Reshaping a nanobody against an OmpR/PhoB-type domain

The starting nanobody covers a surface of helices, loops and a little strand, where exposed tyrosines and a methionine lie beside charged side chains. The target is an OmpR/PhoB-type domain-containing protein from the Terrabacteria group. Every structure and binding effect described here is computed, not measured.

Target: MTFKDLTLNLATYQATVGSAPIDLTYMEYELLRFFVTNSGRVWSREQLLSRVWGYDYFGGARTVDVHVRRLRAKLGEERASWIATVRSVGYRFG

Starting nanobody: QVQLQESGGGLVQAGGSLRLSCAASGSISNIIHMGWYRQAPGKQREFVAISLPDKNKVAGSVKGRFTISRDNAKNTVYLQMNSLEPEDTAVYYCNVFVDEYEYWGQGTQVTVSA

A model of the two together, with the target as the first chain:
């Protein structure tokens, strides 16, 4: 699975950008995979929590924000913009 | 504050079994997920297993040999490791996510001899 210079290995749960590995936790990997698979769509924090974590009650919205922040940092400054904040709605990839 | 206490590591012969435990204590409000990672010397840390609210997942390299389970009443996650192989030798780390905070255990050595 690829998006620009990002590669996701679906068998190993590993990710690379420009051939360099990025050290993702399982949930960071799964969130990124969900975004790549649904590129261009806008997702609320509640939708992301339900779809990615299988979890749909209290405390969860902040969990999503934390993982988005970590993904942006691990992707690096030039690629962090791939995950866009849609103010008052949630997040979009692409 | 959340504290993690890992146990169950050690030395075992190939083909043997170990059970790791990780008990979370302290100000525990809402555990989102609990899991295990491992790191062998000179290698990148790798995912082993995770317990989510609606499912569990193990890495492909340990599927059929390792099982993750959770006791929610005790806030404890377990990793049952069967049919151990020398390549499973590593420091195993418990990972727990509570609300918006992530916690890592200190690590427990697992050594599998031929």
């Amino acid at each position: 699975m690829t998006f620009k210079d990002l590669t996701l290995n679906l068998a190993t749960y590993q990710a690379t950008v420009g051939s360099a590995p990025i050290d993702l936790t399982y949930m960071e990997y799964e969130l990124l995979r969900f975004f790549v698979t649904n590129s261009g769509r806008v997702w609320s924090r509640e939708q992301l929590l339900s779809r990615v974590w299988g979890y749909d009650y209290f405390g969860g919205a902040r969990t999503v924000d934390v993982h988005v922040r970590r993904l942006r940092a691990k992707l690096g400054e030039e690629r962090a913009s791939w995950i866009a904040t849609v103010r008052s709605v949630g997040y979009r990839f692409g | 504050q959340v504290q993690l206490q890992e146990s169950g590591g050690g030395l075992v012969q190939a083909g043997g079994s170990l059970r790791l435990s990780c008990a979370a204590s302290g100000s525990i409000s809402n555990i989102i997920h609990m899991g295990w990672y491992r790191q062998a010397p000179g290698k990148q840390r790798e995912f082993v297993a995770i317990s989510l609210p609606d499912k569990n997942k193990v890495a492909g390299s340990v599927k059929g040999r390792f099982t993750i389970s959770r006791d929610n009443a005790k806030n404890t996650v377990y990793l049952q490791m069967n049919s151990l192989e020398p390549e499973d030798t590593a420091v195993y780390y418990c990972n727990v996510f509570v609300d918006e905070y992530e916690y890592w255990g200190q690590g427990t050595q697992v050594t599998v001899s031929a």

Numbering runs sequentially along each chain, without an antibody scheme. Each step changes nanobody residues in the parent, the best design so far; the residues they contact are the target's.

Step 1. Q: What does Ile32→Thr/Leu52→Tyr/Pro53→Asp/Asp99→Tyr do? Ile32 and Pro53 rest on target Tyr55, Leu52 on Met27, and Asp99's backbone hydrogen-bonds to Thr63. A: It scores below the parent. Thr32 meets Tyr57 and Tyr52 bonds to Tyr26, but Asp53 and Tyr99 only graze the target. Lost Tyr55 contacts may contribute.

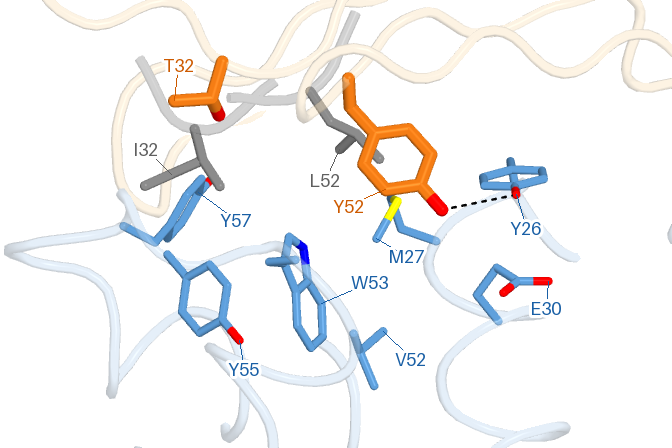
Leu52→Tyr/Ile32→Thr near target Tyr26, Met27, Tyr55 and Tyr57, with old side chains gray, new ones orange and target residues blue. Each close-up shows one of several predicted models, with close polar atoms joined by dashes; some don't hold up in repeat predictions, and the text doesn't count them.

Step 2. Q: How does Leu52→Trp/Lys57→Trp/Phe97→Leu/Glu100→Trp fare? In CDR2, Leu52 touches target Met27 and Lys57 bonds to Tyr13; in CDR3, Phe97 covers Thr63, Val66 and His67, and Glu100 pairs with Arg62. A: Predicted affinity decreases sharply. No reliable complex emerges, perhaps because three tryptophans crowd the interface.

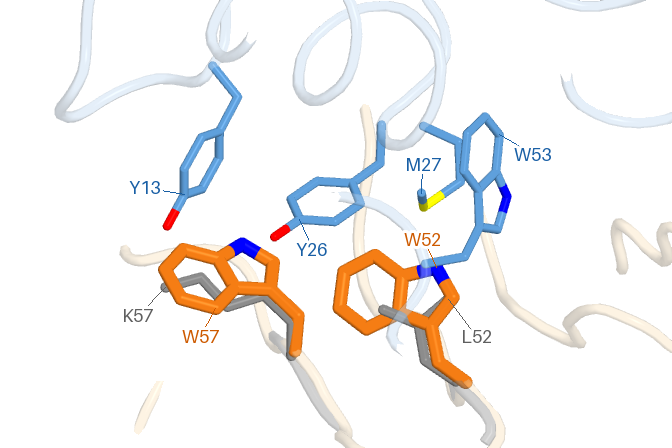
Leu52→Trp/Lys57→Trp overlaid on the parent's pose, near target Tyr13, Tyr26 and Met27.

Step 3. Q: And Ile50→Trp/Pro53→Tyr/Asp54→Leu/Asp99→Tyr? Ile50 lies against target Tyr26 and Met27, Pro53 against Tyr55, Asp54 against Gly54, and Asp99 bonds to Thr63. A: This scores far below the parent. Its placement is uncertain; added CDR2 bulk is one possible cause.

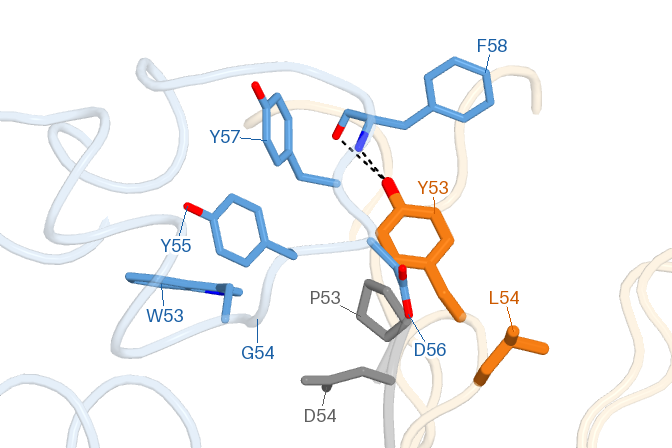
Pro53→Tyr/Asp54→Leu near target Gly54, Tyr55 and Asp56.

Step 4. Q: What about Ile32→Arg/Ile50→Val/Leu52→Phe/Asp54→Glu, whose original residues touch target Tyr55, Tyr26, Met27 and Gly54? A: It underperforms in silico. Arg32 bonds to the target backbone and Phe52 packs broadly, but Val50 loses Met27, and Glu54 approaches target Asp56, probably causing repulsion.

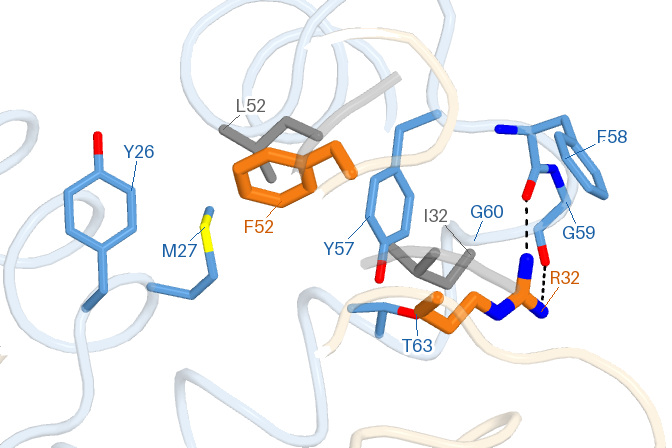
Ile32→Arg/Leu52→Phe near target Tyr26, Met27, Tyr57, Phe58 and Gly59.

Step 5. Q: What follows from Asn30→Phe/Ile32→Val/His33→Trp/Glu100→Gln? In CDR1, Asn30 bonds to target Tyr55, Ile32 leans on it and His33 meets Met27; Glu100 pairs with Arg62. A: The set is predicted to be damaging. Phe30 and Val32 reach Tyr57 and Trp33 keeps Met27, but this apparently fails to repay the salt bridge that neutral Gln100 gives up.

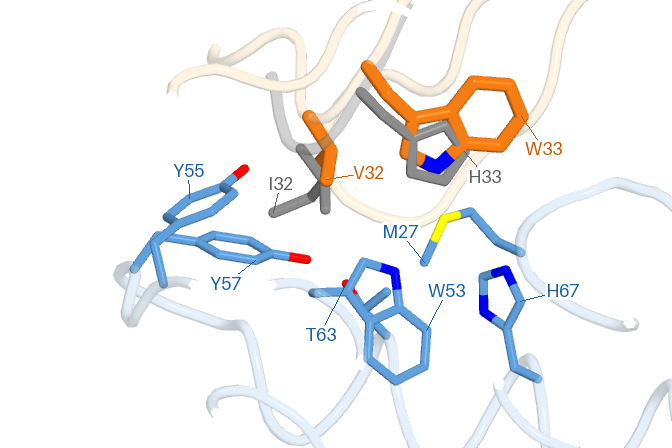
His33→Trp/Ile32→Val near target Met27, Tyr55 and Tyr57.

Step 6. Q: How does Asn30→Leu/Ile50→Pro compare? Asn30 bonds to target Tyr55, and Ile50 contacts Tyr26 and Met27. A: It falls far below the parent in silico, with no dependable pose. Leucine's side chain cannot hydrogen-bond, and proline may distort the strand leading into CDR2.

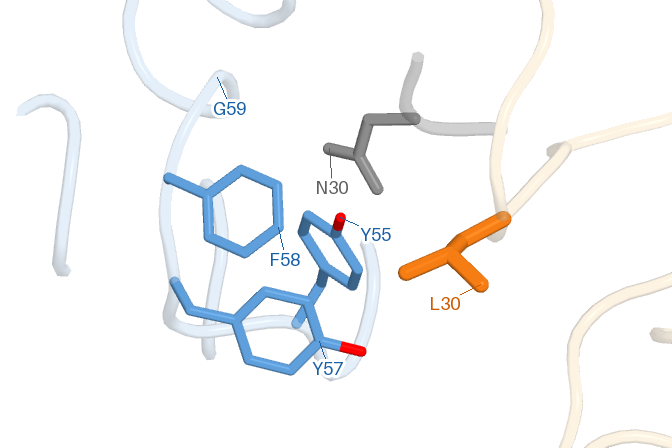
Asn30→Leu overlaid on the parent's pose, near target Tyr55 and Tyr57.

Step 7. Q: What does Leu52→Tyr/Pro53→Asn/Glu100→Ile/Glu102→Tyr bring? Leu52 and Pro53 touch target Met27 and Tyr55, while the glutamates pair with Arg62 and Arg70. A: A large decrease in predicted affinity. The binding geometry is unresolved, though removing both salt bridges together may be costly.

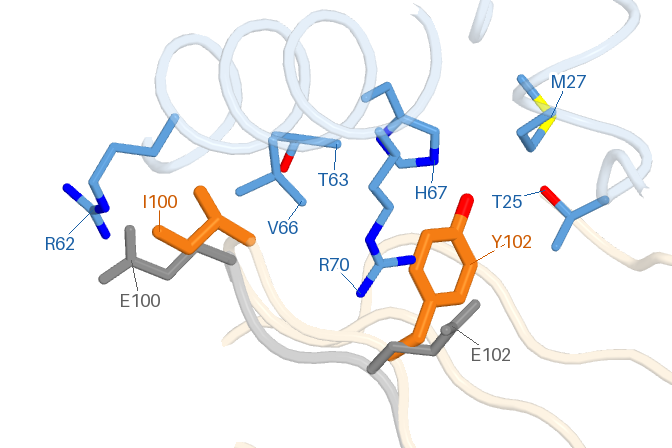
Glu102→Tyr/Glu100→Ile overlaid on the parent's pose, near target Arg62, His67 and Arg70.

Step 8. Q: And His33→Gly/Pro53→Val, at residues resting on target Met27 and Tyr55 respectively? A: The pair is predicted to be severely damaging. No trustworthy pose results; glycine plausibly leaves a hollow beside Met27.

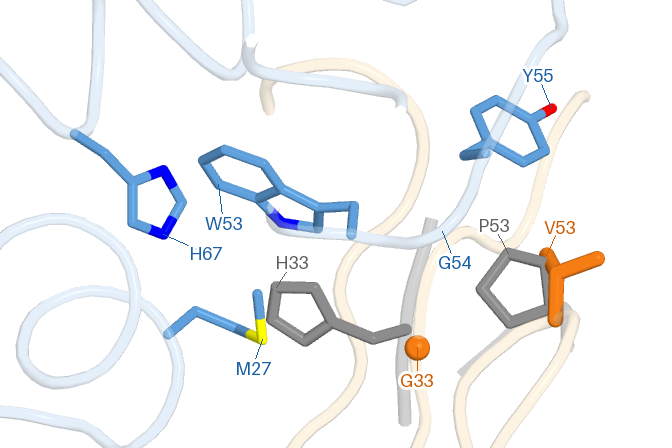
Pro53→Val/His33→Gly near target Met27 and Tyr55.

Step 9. Q: What happens with Ile50→Trp/Pro53→Gln/Asp54→Pro/Glu100→Gly? The CDR2 residues cover target Tyr26, Met27, Tyr55 and Gly54, and Glu100 pairs with Arg62. A: It underperforms badly in silico and cannot be placed reliably. As in step 3, Trp50 may be too large.

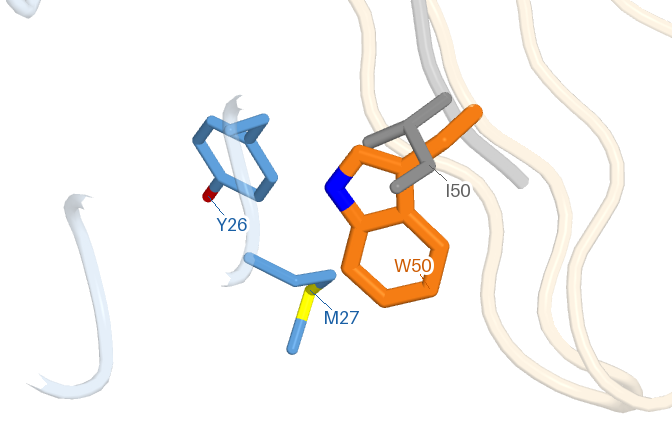
Ile50→Trp near target Tyr26 and Met27.

Step 10. Q: How does Phe97→Thr/Glu100→Lys do? Phe97 covers target Thr63, Val66 and His67, beside Glu100's salt bridge to Arg62. A: Predicted affinity decreases. Thr97 makes no lasting contact, and Lys100 bonds to Arg70 through its backbone. Uncovering that helical patch probably hurts.

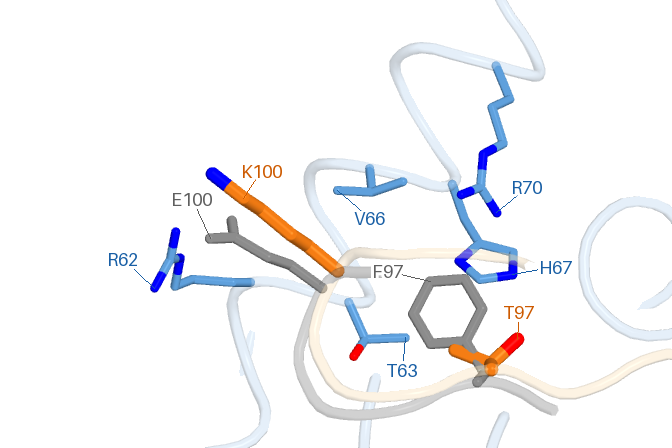
Glu100→Lys/Phe97→Thr near target Arg62, Thr63, Val66, His67 and Arg70.

Step 11. Q: What about Pro53→Ser/Lys55→Arg in CDR2? Pro53 rests on target Tyr55, and Lys55 has no stable partner. A: It scores above the parent and replaces it. Ser53 keeps Tyr55, while Arg55 bonds to the backbone of target Val52. Arginine's reach may add an anchor, though neither change is tested alone.

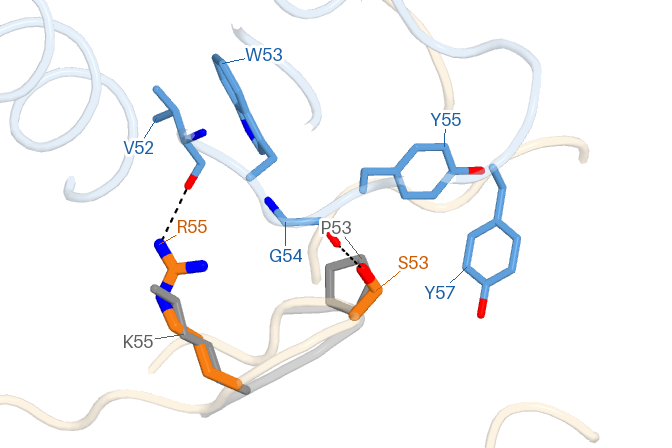
Pro53→Ser/Lys55→Arg near target Val52 and Tyr55.

Step 12. Q: And Asn30→Met/Glu102→Tyr? Asn30 bonds to and lies against target Tyr55; Glu102 pairs with Arg70. A: The variant scores far below the parent. Two polar links are given up, and without a credible pose the blame cannot be divided.

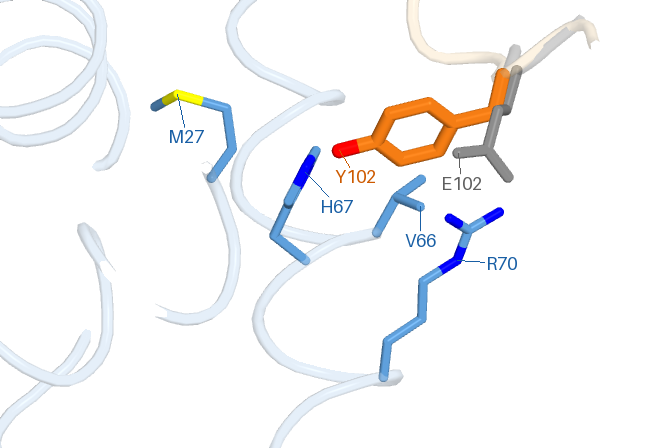
Glu102→Tyr overlaid on the parent's pose, near target His67 and Arg70.

Step 13. Q: What does Ser53→Arg/Phe97→His do? Ser53 touches target Tyr55, and Phe97 spans Thr63, Val66 and His67. A: It is predicted to be damaging. Arg53 adds a bond to Tyr55, but His97 keeps only His67, suggesting that a smaller, polar ring covers this patch poorly.

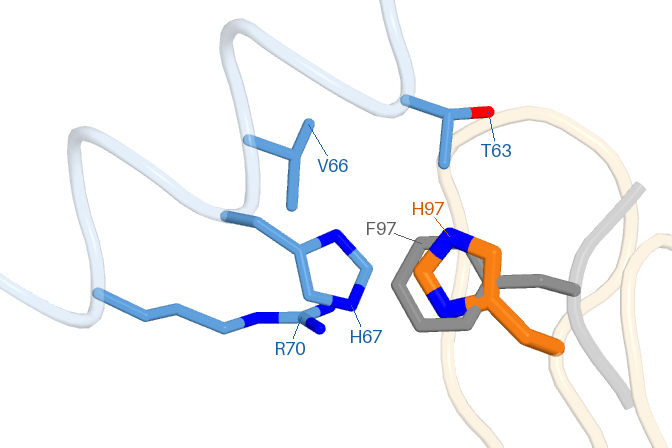
Phe97→His near target Thr63, Val66 and His67.

Step 14. Q: How does Ile32→Glu/His33→Tyr/Asp54→Thr/Glu102→Tyr fare? Ile32 touches target Trp53, Tyr55 and Thr63, His33 meets Met27, Asp54 meets Gly54, and Glu102 pairs with Arg70. A: It outperforms the parent in silico and is carried forward. The pose shifts: Glu32 bonds to Tyr57 and Thr63, and Thr54 brushes Asp56. Tyr33 packs against Met27 and Tyr57, Tyr102 against Thr25 and Arg70, and both bond to His67. Tyrosine's ring and hydroxyl seem suited to this partly polar surface, but Tyr102 also features in steps 7 and 12, so context evidently matters.

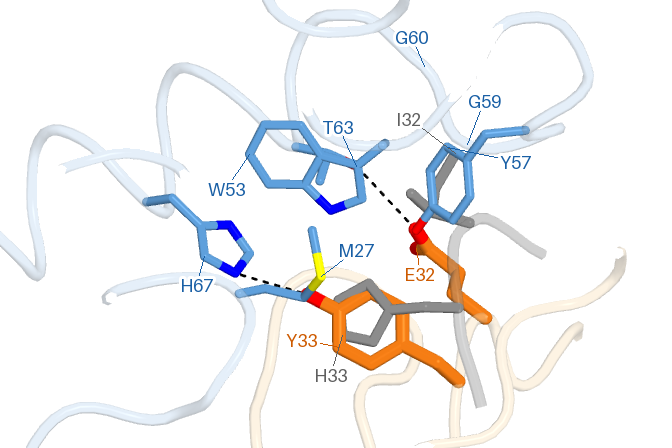
Ile32→Glu/His33→Tyr near target Met27, Tyr57, Thr63 and His67.

Step 15. Q: What comes of Lys57→Arg/Ala59→Pro? Lys57 bonds to target Tyr13 and lies against it and Tyr26; Ala59 grazes Tyr13. A: The pair is predicted to be tolerated, scoring about level, and the parent stays. Arg57 bonds to both tyrosines and Pro59 rests on Tyr13, but losses elsewhere, including Leu52's contact with target Met27, may cancel the gains.

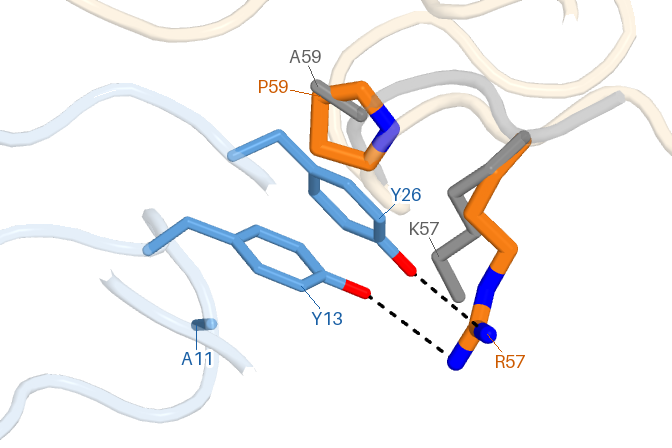
Lys57→Arg/Ala59→Pro near target Tyr13 and Tyr26.

Step 16. Q: And Tyr33→Gly/Ile50→Leu/Leu52→Ile/Phe97→Leu? The first three surround target Met27, with Tyr33 also bonding to His67, while Phe97 covers Thr63, Val66 and His67. A: Predicted affinity decreases. Leu50 and Ile52 preserve their packing, but Gly33 loses contact and Leu97 only skims the target, which points to the missing rings.

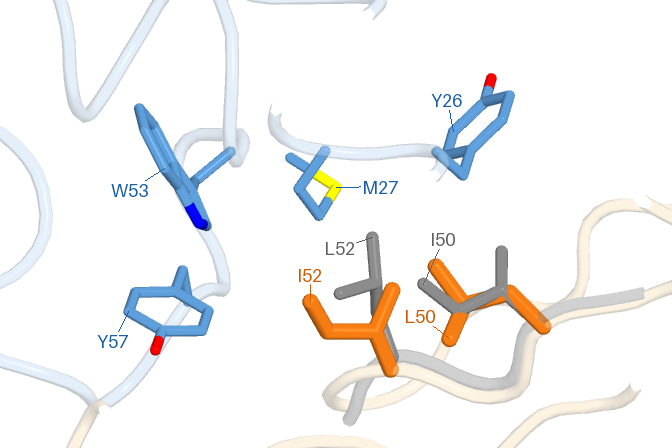
Leu52→Ile/Ile50→Leu near target Tyr26, Met27 and Tyr57.

Step 17. Q: What about Phe97→His/Tyr102→His? Phe97 covers target Thr63, Val66 and His67; Tyr102 bonds to Thr25 and His67 and lies against Arg70. A: This scores far below the parent. His97 makes only glancing contact and His102 holds just Arg70, so histidine seems too small or polar to replace these rings together.

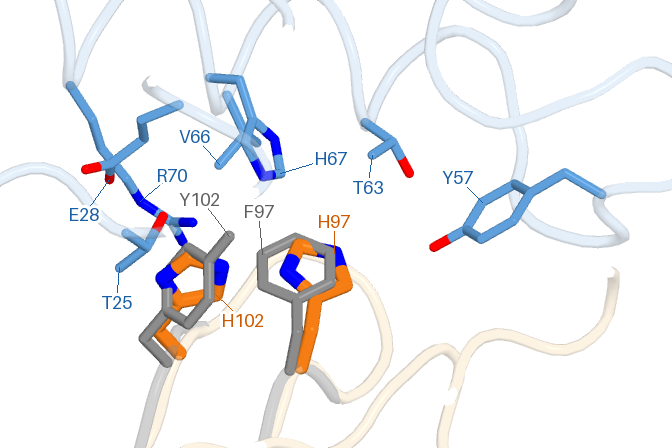
Tyr102→His/Phe97→His near target Thr25, Thr63, His67 and Arg70.

Step 18. Q: How does Asn56→Thr/Val98→Ala/Glu100→Lys/Tyr101→Ser compare? Only Glu100 has steady contacts, touching target Val66 and pairing with Arg62. A: The set is predicted to be advantageous and becomes the parent. The other three remain uninvolved, while Lys100 bonds to Thr63 and the Gly59 backbone and lies along Arg62. Nanobody Arg55 gains a salt bridge to target Asp56. These links may outweigh the lost pair; unlike in step 10, Lys100 here accompanies an intact Phe97.

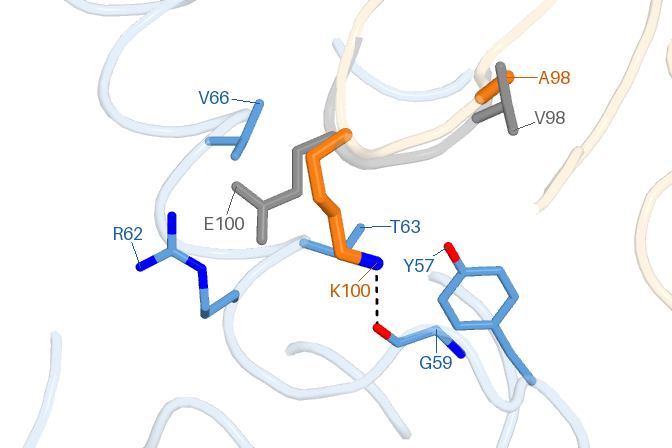
Glu100→Lys/Val98→Ala near target Gly59, Arg62 and Thr63.

Step 19. Q: What does Tyr33→Trp/Arg55→Ile/Phe97→His/Lys100→Thr do? Tyr33 bonds to target Trp53 and His67, Arg55 pairs with Asp56, Phe97 covers Thr63, Val66 and His67, and Lys100 bonds to Gly59 and Thr63. A: Predicted affinity decreases greatly. Trp33 packs against Thr25 and Met27 without those bonds, Ile55 loses contact, and His97 and Thr100 bond to Arg70 instead. Several anchors probably go at once.

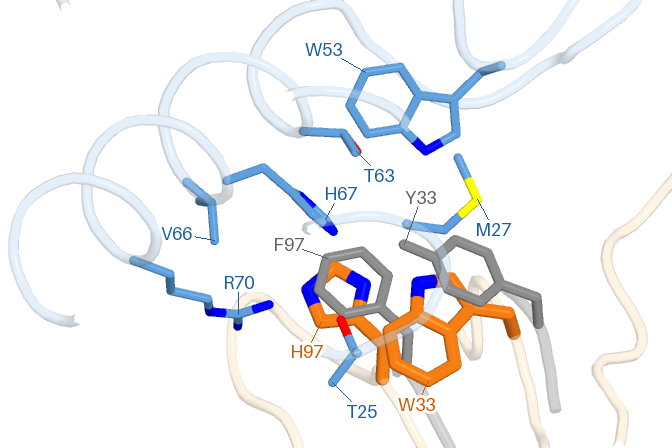
Tyr33→Trp/Phe97→His near target Thr25, Met27, His67 and Arg70.

The best design comes from step 18 and includes the changes of steps 11 and 14. It scores far above the start, with a confidently modelled interface.

Final nanobody: QVQLQESGGGLVQAGGSLRLSCAASGSISNIEYMGWYRQAPGKQREFVAISLSTRTKVAGSVKGRFTISRDNAKNTVYLQMNSLEPEDTAVYYCNVFADKSYYWGQGTQVTVSA

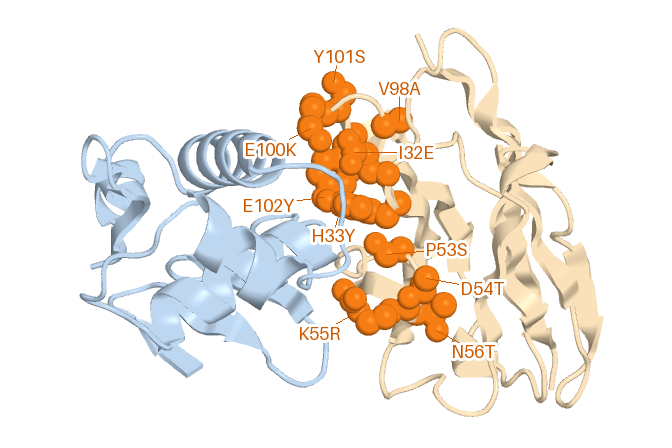
The final complex, with the target pale blue, the nanobody pale orange and side chains that differ from the start as orange spheres.

The predictions favor aromatic cover for the target's helices: nanobody Phe97 over Thr63, Val66 and His67, with Tyr33 and Tyr102 adding both packing and hydrogen bonds. Medium aliphatic side chains at nanobody positions 50 and 52 suit the patch around target Tyr26 and Met27. Framework Tyr37 and Phe47, never varied, hold target Thr25, Tyr26 and Tyr13.

Around this core, the predictions favor polar partners: nanobody Ser53, Thr54 and Arg55 for target Asp56, Glu32 for Tyr57, lysine or arginine at 57 for Tyr13, and Lys100 for Gly59 and Thr63. Because changes come in groups, individual credit remains uncertain. The patterns to avoid are replacing Phe97, glycine or tryptophan at 33, tryptophan or proline at 50, aromatics at 52, and glutamate near target Asp56.